Residue replacements in a nanobody modelled against a kinesin light chain

A helical glutamate, paired with two nanobody arginines at once, marks this site on the kinesin light chain of Rotaria sp. Silwood2. Other acidic residues lie nearby, while further helices present leucines, histidines and tyrosines. All structures and outcomes described here are model predictions, untested by experiment.

Target sequence: MGNYEMAISYIEKAIEIQRKSLPENHPNQATSYNNIDVVYESMDDYKMELTYFEQALEIRKKSLPSDHPDIATSYNNIIVVHHLTGNHKMALLYYEKALKIWQKSFPPGHLNLATVYKGIALAHYYMGDTDGTVIPQKSS

Starting nanobody (VHH): QVQLVESGGGLVQAEGSLRLSCLVSGDSSNALAVGWYRQAPGKQREFVARISWNGNTRYADSVRGRFTISKDNSKKTLYLQMGSLQPEDTAVYYCRLDSKNTYWGQGTQVTVSS

Co-folded model of the target and the binder:
């Protein structure tokens, strides 16, 4: 019985109270789902962390415009977990969605776009994809 | 391939501060994340703080607002600035790097006296 079980219990209780007393898809519910993922990160339980990040994304998609930067932030959170669990193909799919939003929000060459391109390159590096797709190295 | 060496631990009074360093050597150019974990006697190792490849930082709730993670890529060094230390922060602190493999340092002891 670690501190993690107690922390999960308190956060899950807060989520249930918010569900009953807040309007459906209130932003505080997305915040609560994001907070519980920190506990699962402490346990190296990335599958549960991913579940709660996906729930937060669903709330944001229903309460924000589809090109809102917070939706791209949610995609980025999911991307990090997919990388850490070896799901690099899934990370690529979320990069594609995040890129569409950030290209509308940032000018070409913005540092946030460079971060997305680096992430795509990392995904290909970890998949070992060199057939027909060459991942640039930064050594030159 | 990757080696991690922590330093900066020691004995400190409650409410004090301490800065830990982790020197990263070897090939870390495609690392996904670097961070700090800790293990108190008789407890499971727990997450403290992490910087992901994209610059995102995350903190355990127990240290948020008191600890700051940072890195200096030119020195290949990860830092943990620890403030407002409490006896509950007493632990061996480990540096961790996530890439194709997970690498751990050997740890540095932090002891906070009440």
């Amino acid at each position: 019985m670690g501190n993690y079980e107690m922390a999960i219990s308190y956060i899950e209780k807060a989520i249930e109270i918010q569900r009953k007393s807040l309007p459906e898809n209130h932003p505080n519910q997305a915040t609560s789902y994001n907070n519980i993922d920190v506990v699962y990160e402490s346990m190296d339980d990335y599958k549960m962390e991913l579940t709660y990040f996906e729930q937060a994304l669903e709330i944001r998609k229903k309460s924000l415009p589809s090109d809102h930067p917070d939706i791209a932030t949610s995609y980025n959170n999911i991307i990090v977990v997919h990388h850490l669990t070896g799901n690099h193909k899934m990370a690529l799919l979320y990069y594609e969605k995040a890129l569409k939003i950030w290209q509308k929000s940032f000018p070409p060459g913005h540092l946030n776009l460079a971060t997305v391109y680096k992430g795509i390159a990392l995904a290909h590096y970890y998949m070992g994809d060199t057939d027909g797709t060459v991942i640039p190295q930064k050594s030159s | 391939q990757v080696q991690l060496v922590e330093s900066g631990g020691g004995l400190v009074q409650a409410e004090g501060s301490l800065r830990l360093s982790c020197l990263v050597s070897g090939d870390s150019s495609n690392a996904l994340a670097v961070g700090w974990y800790r293990q108190a006697p008789g407890k499971q190792r727990e997450f403290v703080a992490r910087i992901s490849w994209n610059g995102n930082t995350r903190y355990a709730d127990s240290v948020r607002g008191r600890f700051t993670i940072s890195k200096d890529n030119s020195k290949k060094t990860l830092y943990l600035q620890m403030g407002s230390l409490q006896p509950e922060d007493t632990a061996v602190y480990y540096c961790r790097l996530d890439s194709k493999n997970t690498y751990w340092g050997q740890g540095t002891q932090v002891t906070v006296s009440s």

Numbering is sequential along each chain and follows no antibody scheme. Each candidate carries replacements in the binder and is compared with the reference, the best design so far, which is initially the starting nanobody.

(1) R50Y replaces a CDR2 arginine that forms a salt bridge with target Glu41. The binder with R50Y is predicted to be a far weaker hit than the reference. No reliable binding mode emerges. Tyrosine carries no positive charge, so loss of the ion pair is a likely cause, although the ring may also fit poorly.

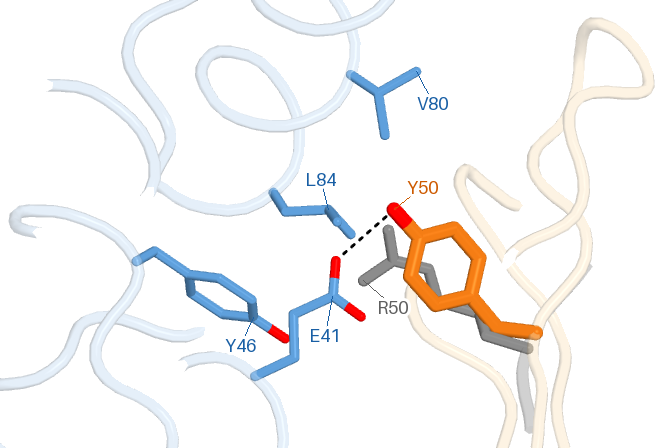
R50Y, with the old side chain in gray, the new one in orange, and target Glu41, Tyr46, Val80 and Leu84 in blue. These views use one predicted model apiece and draw its polar contacts as dashes; only those that persist from model to model count as bonds in the text.

(2) Y59D puts an acid in place of a CDR2 tyrosine that only grazes target Val38. The variant is essentially no different from the reference in predicted binding and is not kept. Asp59 remains just as marginal, while binder Asn56 and Arg58 gain packing against target Asn76 and Asp37, respectively. The position appears peripheral.

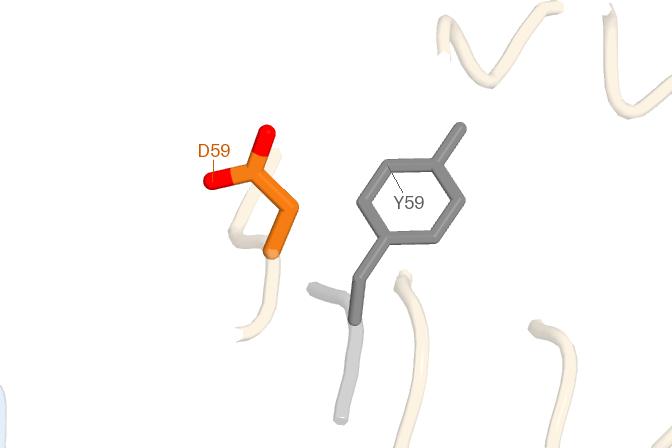
Y59D, with no target residue near enough to be drawn.

(3) W53I shrinks a CDR2 tryptophan that lies against target Tyr95, Thr115, Lys118, Gly119 and Leu122. When introduced into this binder, it severely impairs predicted binding. The complex cannot be modelled with confidence. With the surrounding loops unchanged, isoleucine may fail to make up for the broad surface of the indole ring.

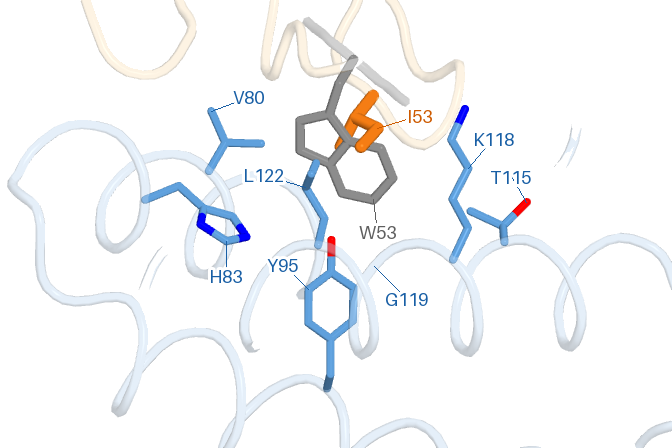
W53I among target residues including Tyr95, Thr115, Lys118, Gly119 and Leu122.

(4) L32E introduces a charge where a CDR1 leucine rests on target His83, Leu84 and Tyr126. Predicted binding is sharply down. The nanobody finds no convincing placement, plausibly because a carboxylate must shed water to enter this largely nonpolar patch and gains little in return.

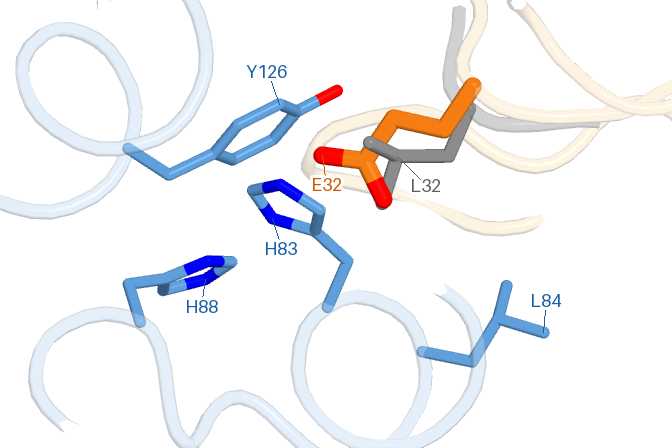
L32E laid onto the reference pose, beside target His83, Leu84, His88 and Tyr126.

(5) S52N enlarges a CDR2 serine that scarcely reaches target Val80. In silico, the variant's affinity is on par with that of the reference, which is retained. Asn52 does pack against the valine, but a polar amide probably earns little from meeting a hydrocarbon side chain.

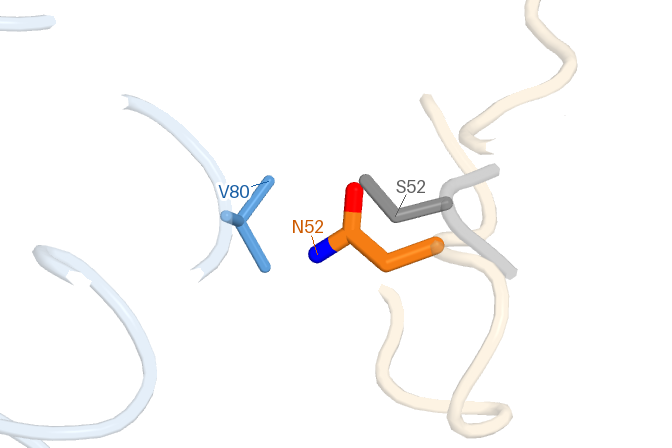
S52N beside target Val80.

(6) W53V, R58K and K100R are made together. In the reference, Trp53 covers the target patch around Gly119, Arg58 pairs with target Asp37 and Glu41 and leans on Phe53, and Lys100 of CDR3 lies against target Tyr125 and Tyr126. The modelled interface after these replacements is plausibly far less stable. No dependable pose is obtained, and the loss cannot be assigned to one replacement. Both lysine and arginine are positive, so altered shape or hydrogen bonding is a likelier cause than net charge.

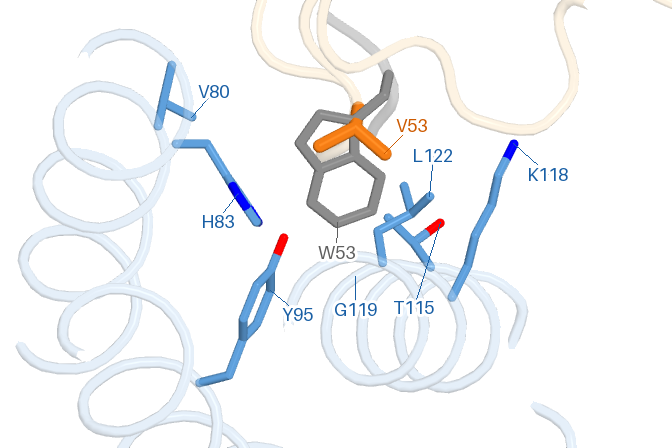
W53V with target residues including Tyr95, Lys118, Gly119 and Leu122.

(7) R58S alone shortens the CDR2 arginine that engages target Asp37, Glu41 and Phe53. The binder with R58S is computed to be a much weaker hit than the reference. Its position on the target is unresolved. Serine has neither the reach nor the charge to bridge two carboxylates, which probably accounts for the result.

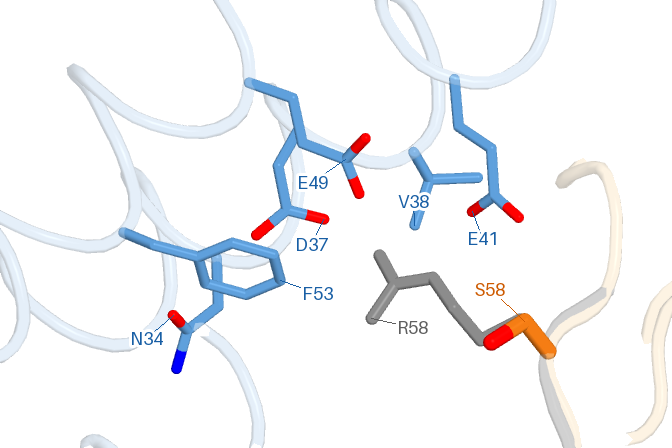
R58S laid onto the reference pose, near target Asp37, Glu41, Glu49 and Phe53.

(8) N30P, S52V and W53V alter CDR1 and CDR2 together. Asn30 contacts target Leu122 and Tyr125 and has a backbone hydrogen bond to Tyr126, Ser52 brushes target Val80, and Trp53 covers the target patch around Gly119. This variant is predicted to be a far stronger binder and becomes the reference, carrying all three replacements forward. Pro30 preserves the asparagine's contacts, Val52 packs against Val80, and Val53 keeps target Lys118, Gly119 and Leu122. Binder Leu32 gains target His88 and Leu122, and binder Asn54 gains a hydrogen bond to target Tyr95. Proline may stiffen CDR1 while the valines let the loops settle closer. W53V also appears in candidate 6, so context seems to matter, and the credit belongs to the set.

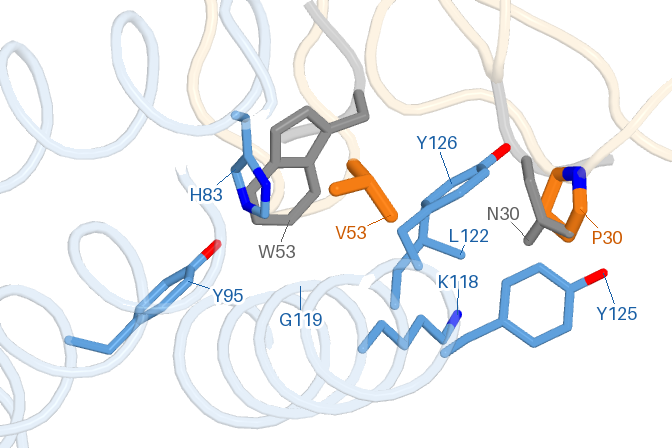
W53V and N30P with target residues including Lys118, Gly119, Leu122, Tyr125 and Tyr126.

(9) L32I, N54S and Y103L involve all three CDRs. Leu32 sits among target His83, His88, Leu122 and Tyr126, Asn54 hydrogen-bonds to target Asn76, Tyr95 and, through the backbone, Thr115, and Tyr103 has no persistent target contact. When introduced together, the replacements impair predicted binding and are dropped. Ile32 trades His88 and Leu122 for target Leu84, Ser54 keeps only the bond to Asn76, and Leu103 remains unengaged. Binder Val53 also loses target Lys118 and Gly119, and binder Arg58 loses target Glu49. The changes at 32 and 54 are the likelier causes, though neither is isolated.

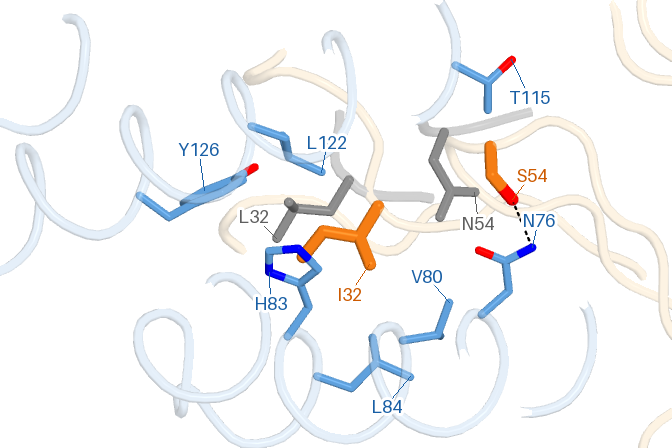
L32I and N54S with target residues including Asn76, His83, Leu84 and Tyr126.

(10) P30Y, R58K and K100R are combined. Pro30 adjoins target Leu122, Tyr125 and Tyr126, Arg58 now pairs with target Glu41 and Glu49 beside Phe53, and Lys100 has a backbone hydrogen bond to target Tyr126 and a salt bridge to Asp129. The prediction is that binding falls steeply. There is no trustworthy pose to inspect. The two exchanges shared with candidate 6 are suspects, but so is the bulky tyrosine replacing proline.

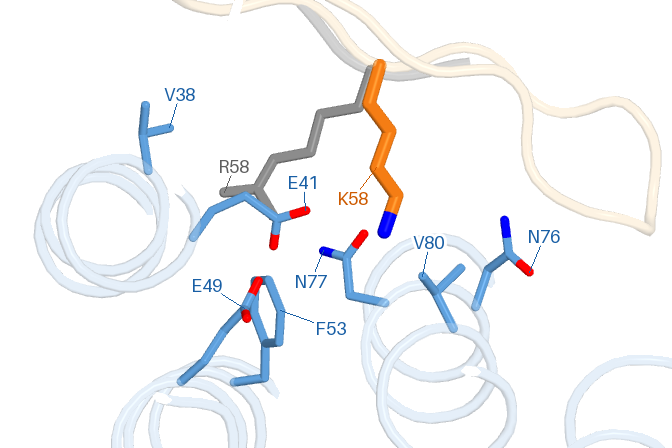
R58K laid onto the reference pose, near target Glu41, Glu49 and Phe53.

(11) A31L enlarges a CDR1 alanine in glancing contact with target Leu122. In silico, the variant's affinity declines greatly relative to the reference. No credible complex results, and the alanine's slight contact does not explain why. A larger side chain might distort the loop between binder Pro30 and Leu32.

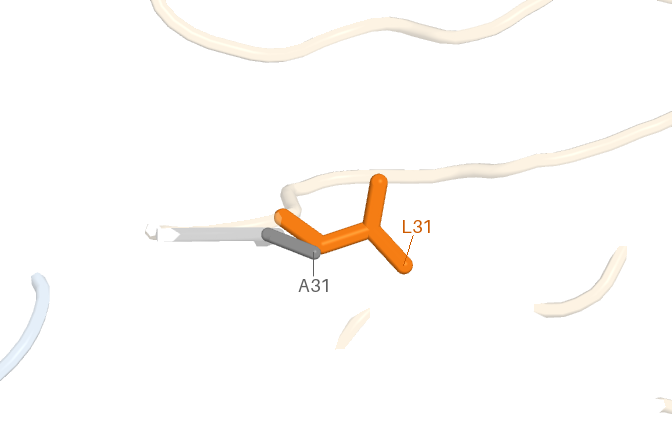
A31L, with no target residue within drawing range.

(12) V53L, N54S and N56Y all fall in CDR2. Val53 meets target Lys118, Gly119 and Leu122, Asn54 bonds to target Asn76, Tyr95 and Thr115, and Asn56 rests on target Asn76. The modelled interface is plausibly much less stable than before. The pose is too uncertain to yield contacts. Added bulk at 53 and 56 and loss of the amide at 54 could each contribute.

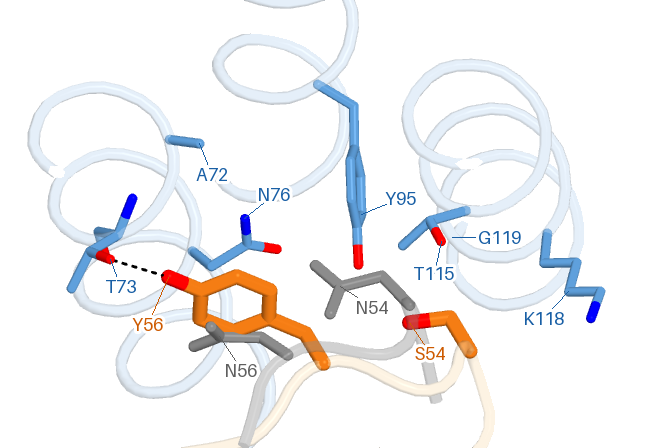
N54S and N56Y with target residues including Asn76, Tyr95 and Thr115.

(13) R58Y substitutes an aromatic ring for the arginine contacting target Glu41, Glu49 and Phe53. The binder with R58Y is expected to be a far weaker hit than the reference. It adopts no well-defined pose. Since both small and large neutral residues fare poorly here, the acidic patch seems to call for positive charge more than bulk.

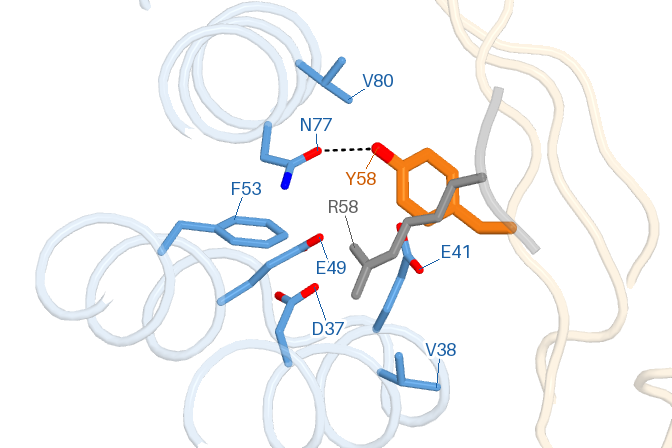
R58Y near target Asp37, Glu41, Glu49 and Phe53.

(14) D98Y replaces a CDR3 aspartate lying against target Leu84. The variant is predicted to be a stronger binder than the reference and takes its place. Tyr98 keeps the leucine contact and adds a hydrogen bond to target Tyr46. Binder Arg96 gives up its own bond to Tyr46, and binder Asn56 and Arg58 lose packing against target Asn76 and Phe53, respectively. A ring probably suits the leucine better than a carboxylate does, while its hydroxyl reaches a polar partner.

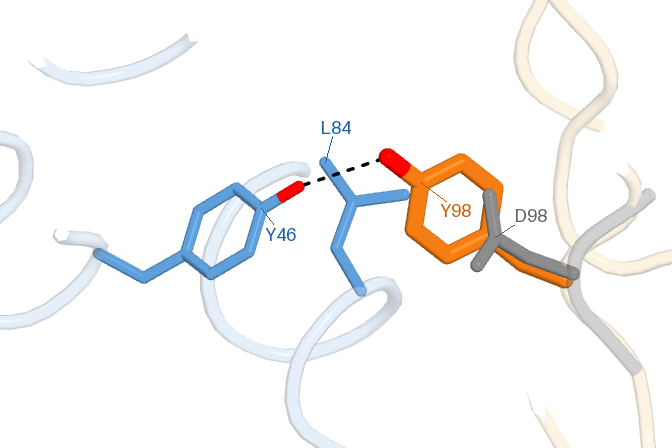
D98Y beside target Tyr46 and Leu84.

(15) P30G, L32F and G55E are made on the new reference. Pro30 contacts target Leu122, Tyr125 and Tyr126, Leu32 contacts target His83, His88, Leu122 and Tyr126, and Gly55 skims target His110, Leu111 and Thr115. Together the replacements greatly impair predicted binding. Gly30 retains only the backbone bond to Tyr126, Phe32 exchanges His88 and Leu122 for target Val80 and Leu84, and Glu55 just reaches Thr115. Other contacts rearrange, with binder Arg50 moving from target Leu84 to Asn77 and Val80. A more flexible CDR1 that has lost its hold on Leu122 is one possible explanation.

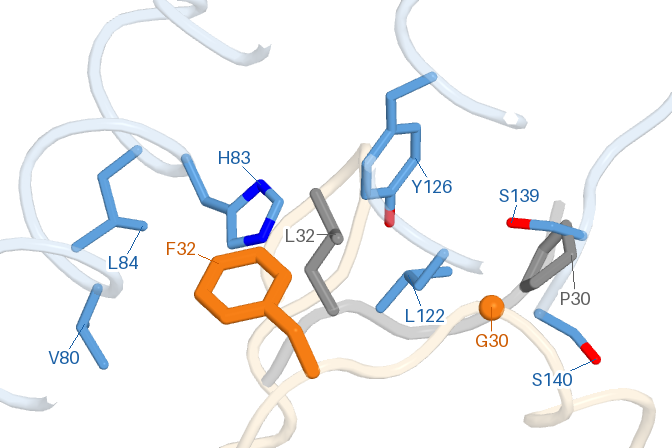
L32F and P30G with target residues including Val80, His83, Leu84, Leu122 and Tyr126.

(16) P30N and V53W restore two starting residues, accompanied by K100R. Pro30 lies against target Leu122 and Tyr125, Val53 against target Lys118, Gly119 and Leu122, and both Pro30 and Lys100 make backbone hydrogen bonds to target Tyr126. Computed binding is down by a wide margin. Asn30 and Trp53 make their original contacts, and Arg100 bonds to the backbone of Tyr125 and Tyr126. However, the pose shifts, binder Leu32 loses target His88, and binder Asn54 loses target Tyr95. This undoes gains from candidate 8 and suggests that a residue's extra contacts can come at its neighbors' expense, although K100R may also contribute.

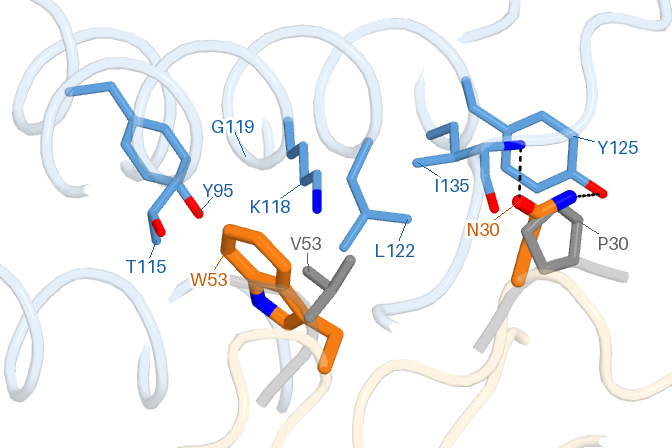
V53W and P30N with target residues including Tyr95, Thr115, Leu122 and Tyr125.

The best design overall is candidate 14, which carries N30P, S52V, W53V and D98Y. It is predicted to bind far better than the starting nanobody, and its interface is modelled with moderate confidence.

Final sequence: QVQLVESGGGLVQAEGSLRLSCLVSGDSSPALAVGWYRQAPGKQREFVARIVVNGNTRYADSVRGRFTISKDNSKKTLYLQMGSLQPEDTAVYYCRLYSKNTYWGQGTQVTVSS

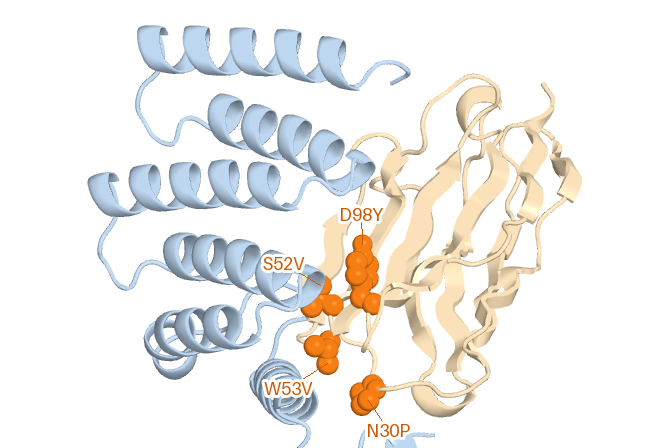
The final complex, with the target in pale blue, the binder in pale orange and side chains that differ from the start as orange spheres.

On the acidic part of this target, the predictions favor arginines at binder positions 50 and 58, both paired with target Glu41 and the latter also with Glu49. Binder Arg45 and Arg96 pair with target Asp44, though neither is varied. On the nonpolar part, they favor compact side chains: Leu32 against target His83, His88, Leu122 and Tyr126, and Pro30, Val52 and Val53 as a set. Binder Asn54 offers an amide to target Asn76 and Tyr95, and Tyr98, the only gain traced to a single replacement, suits target Leu84 and Tyr46.

In the binder, the predictions disfavor neutral residues at 50 or 58, an acid at 32, leucine at 31, and isoleucine at 53 in the starting loops. Combinations that remove Pro30, enlarge Val53, reshape Leu32, shorten Asn54 or include R58K or K100R also fare worse, although the individual contributions remain unresolved.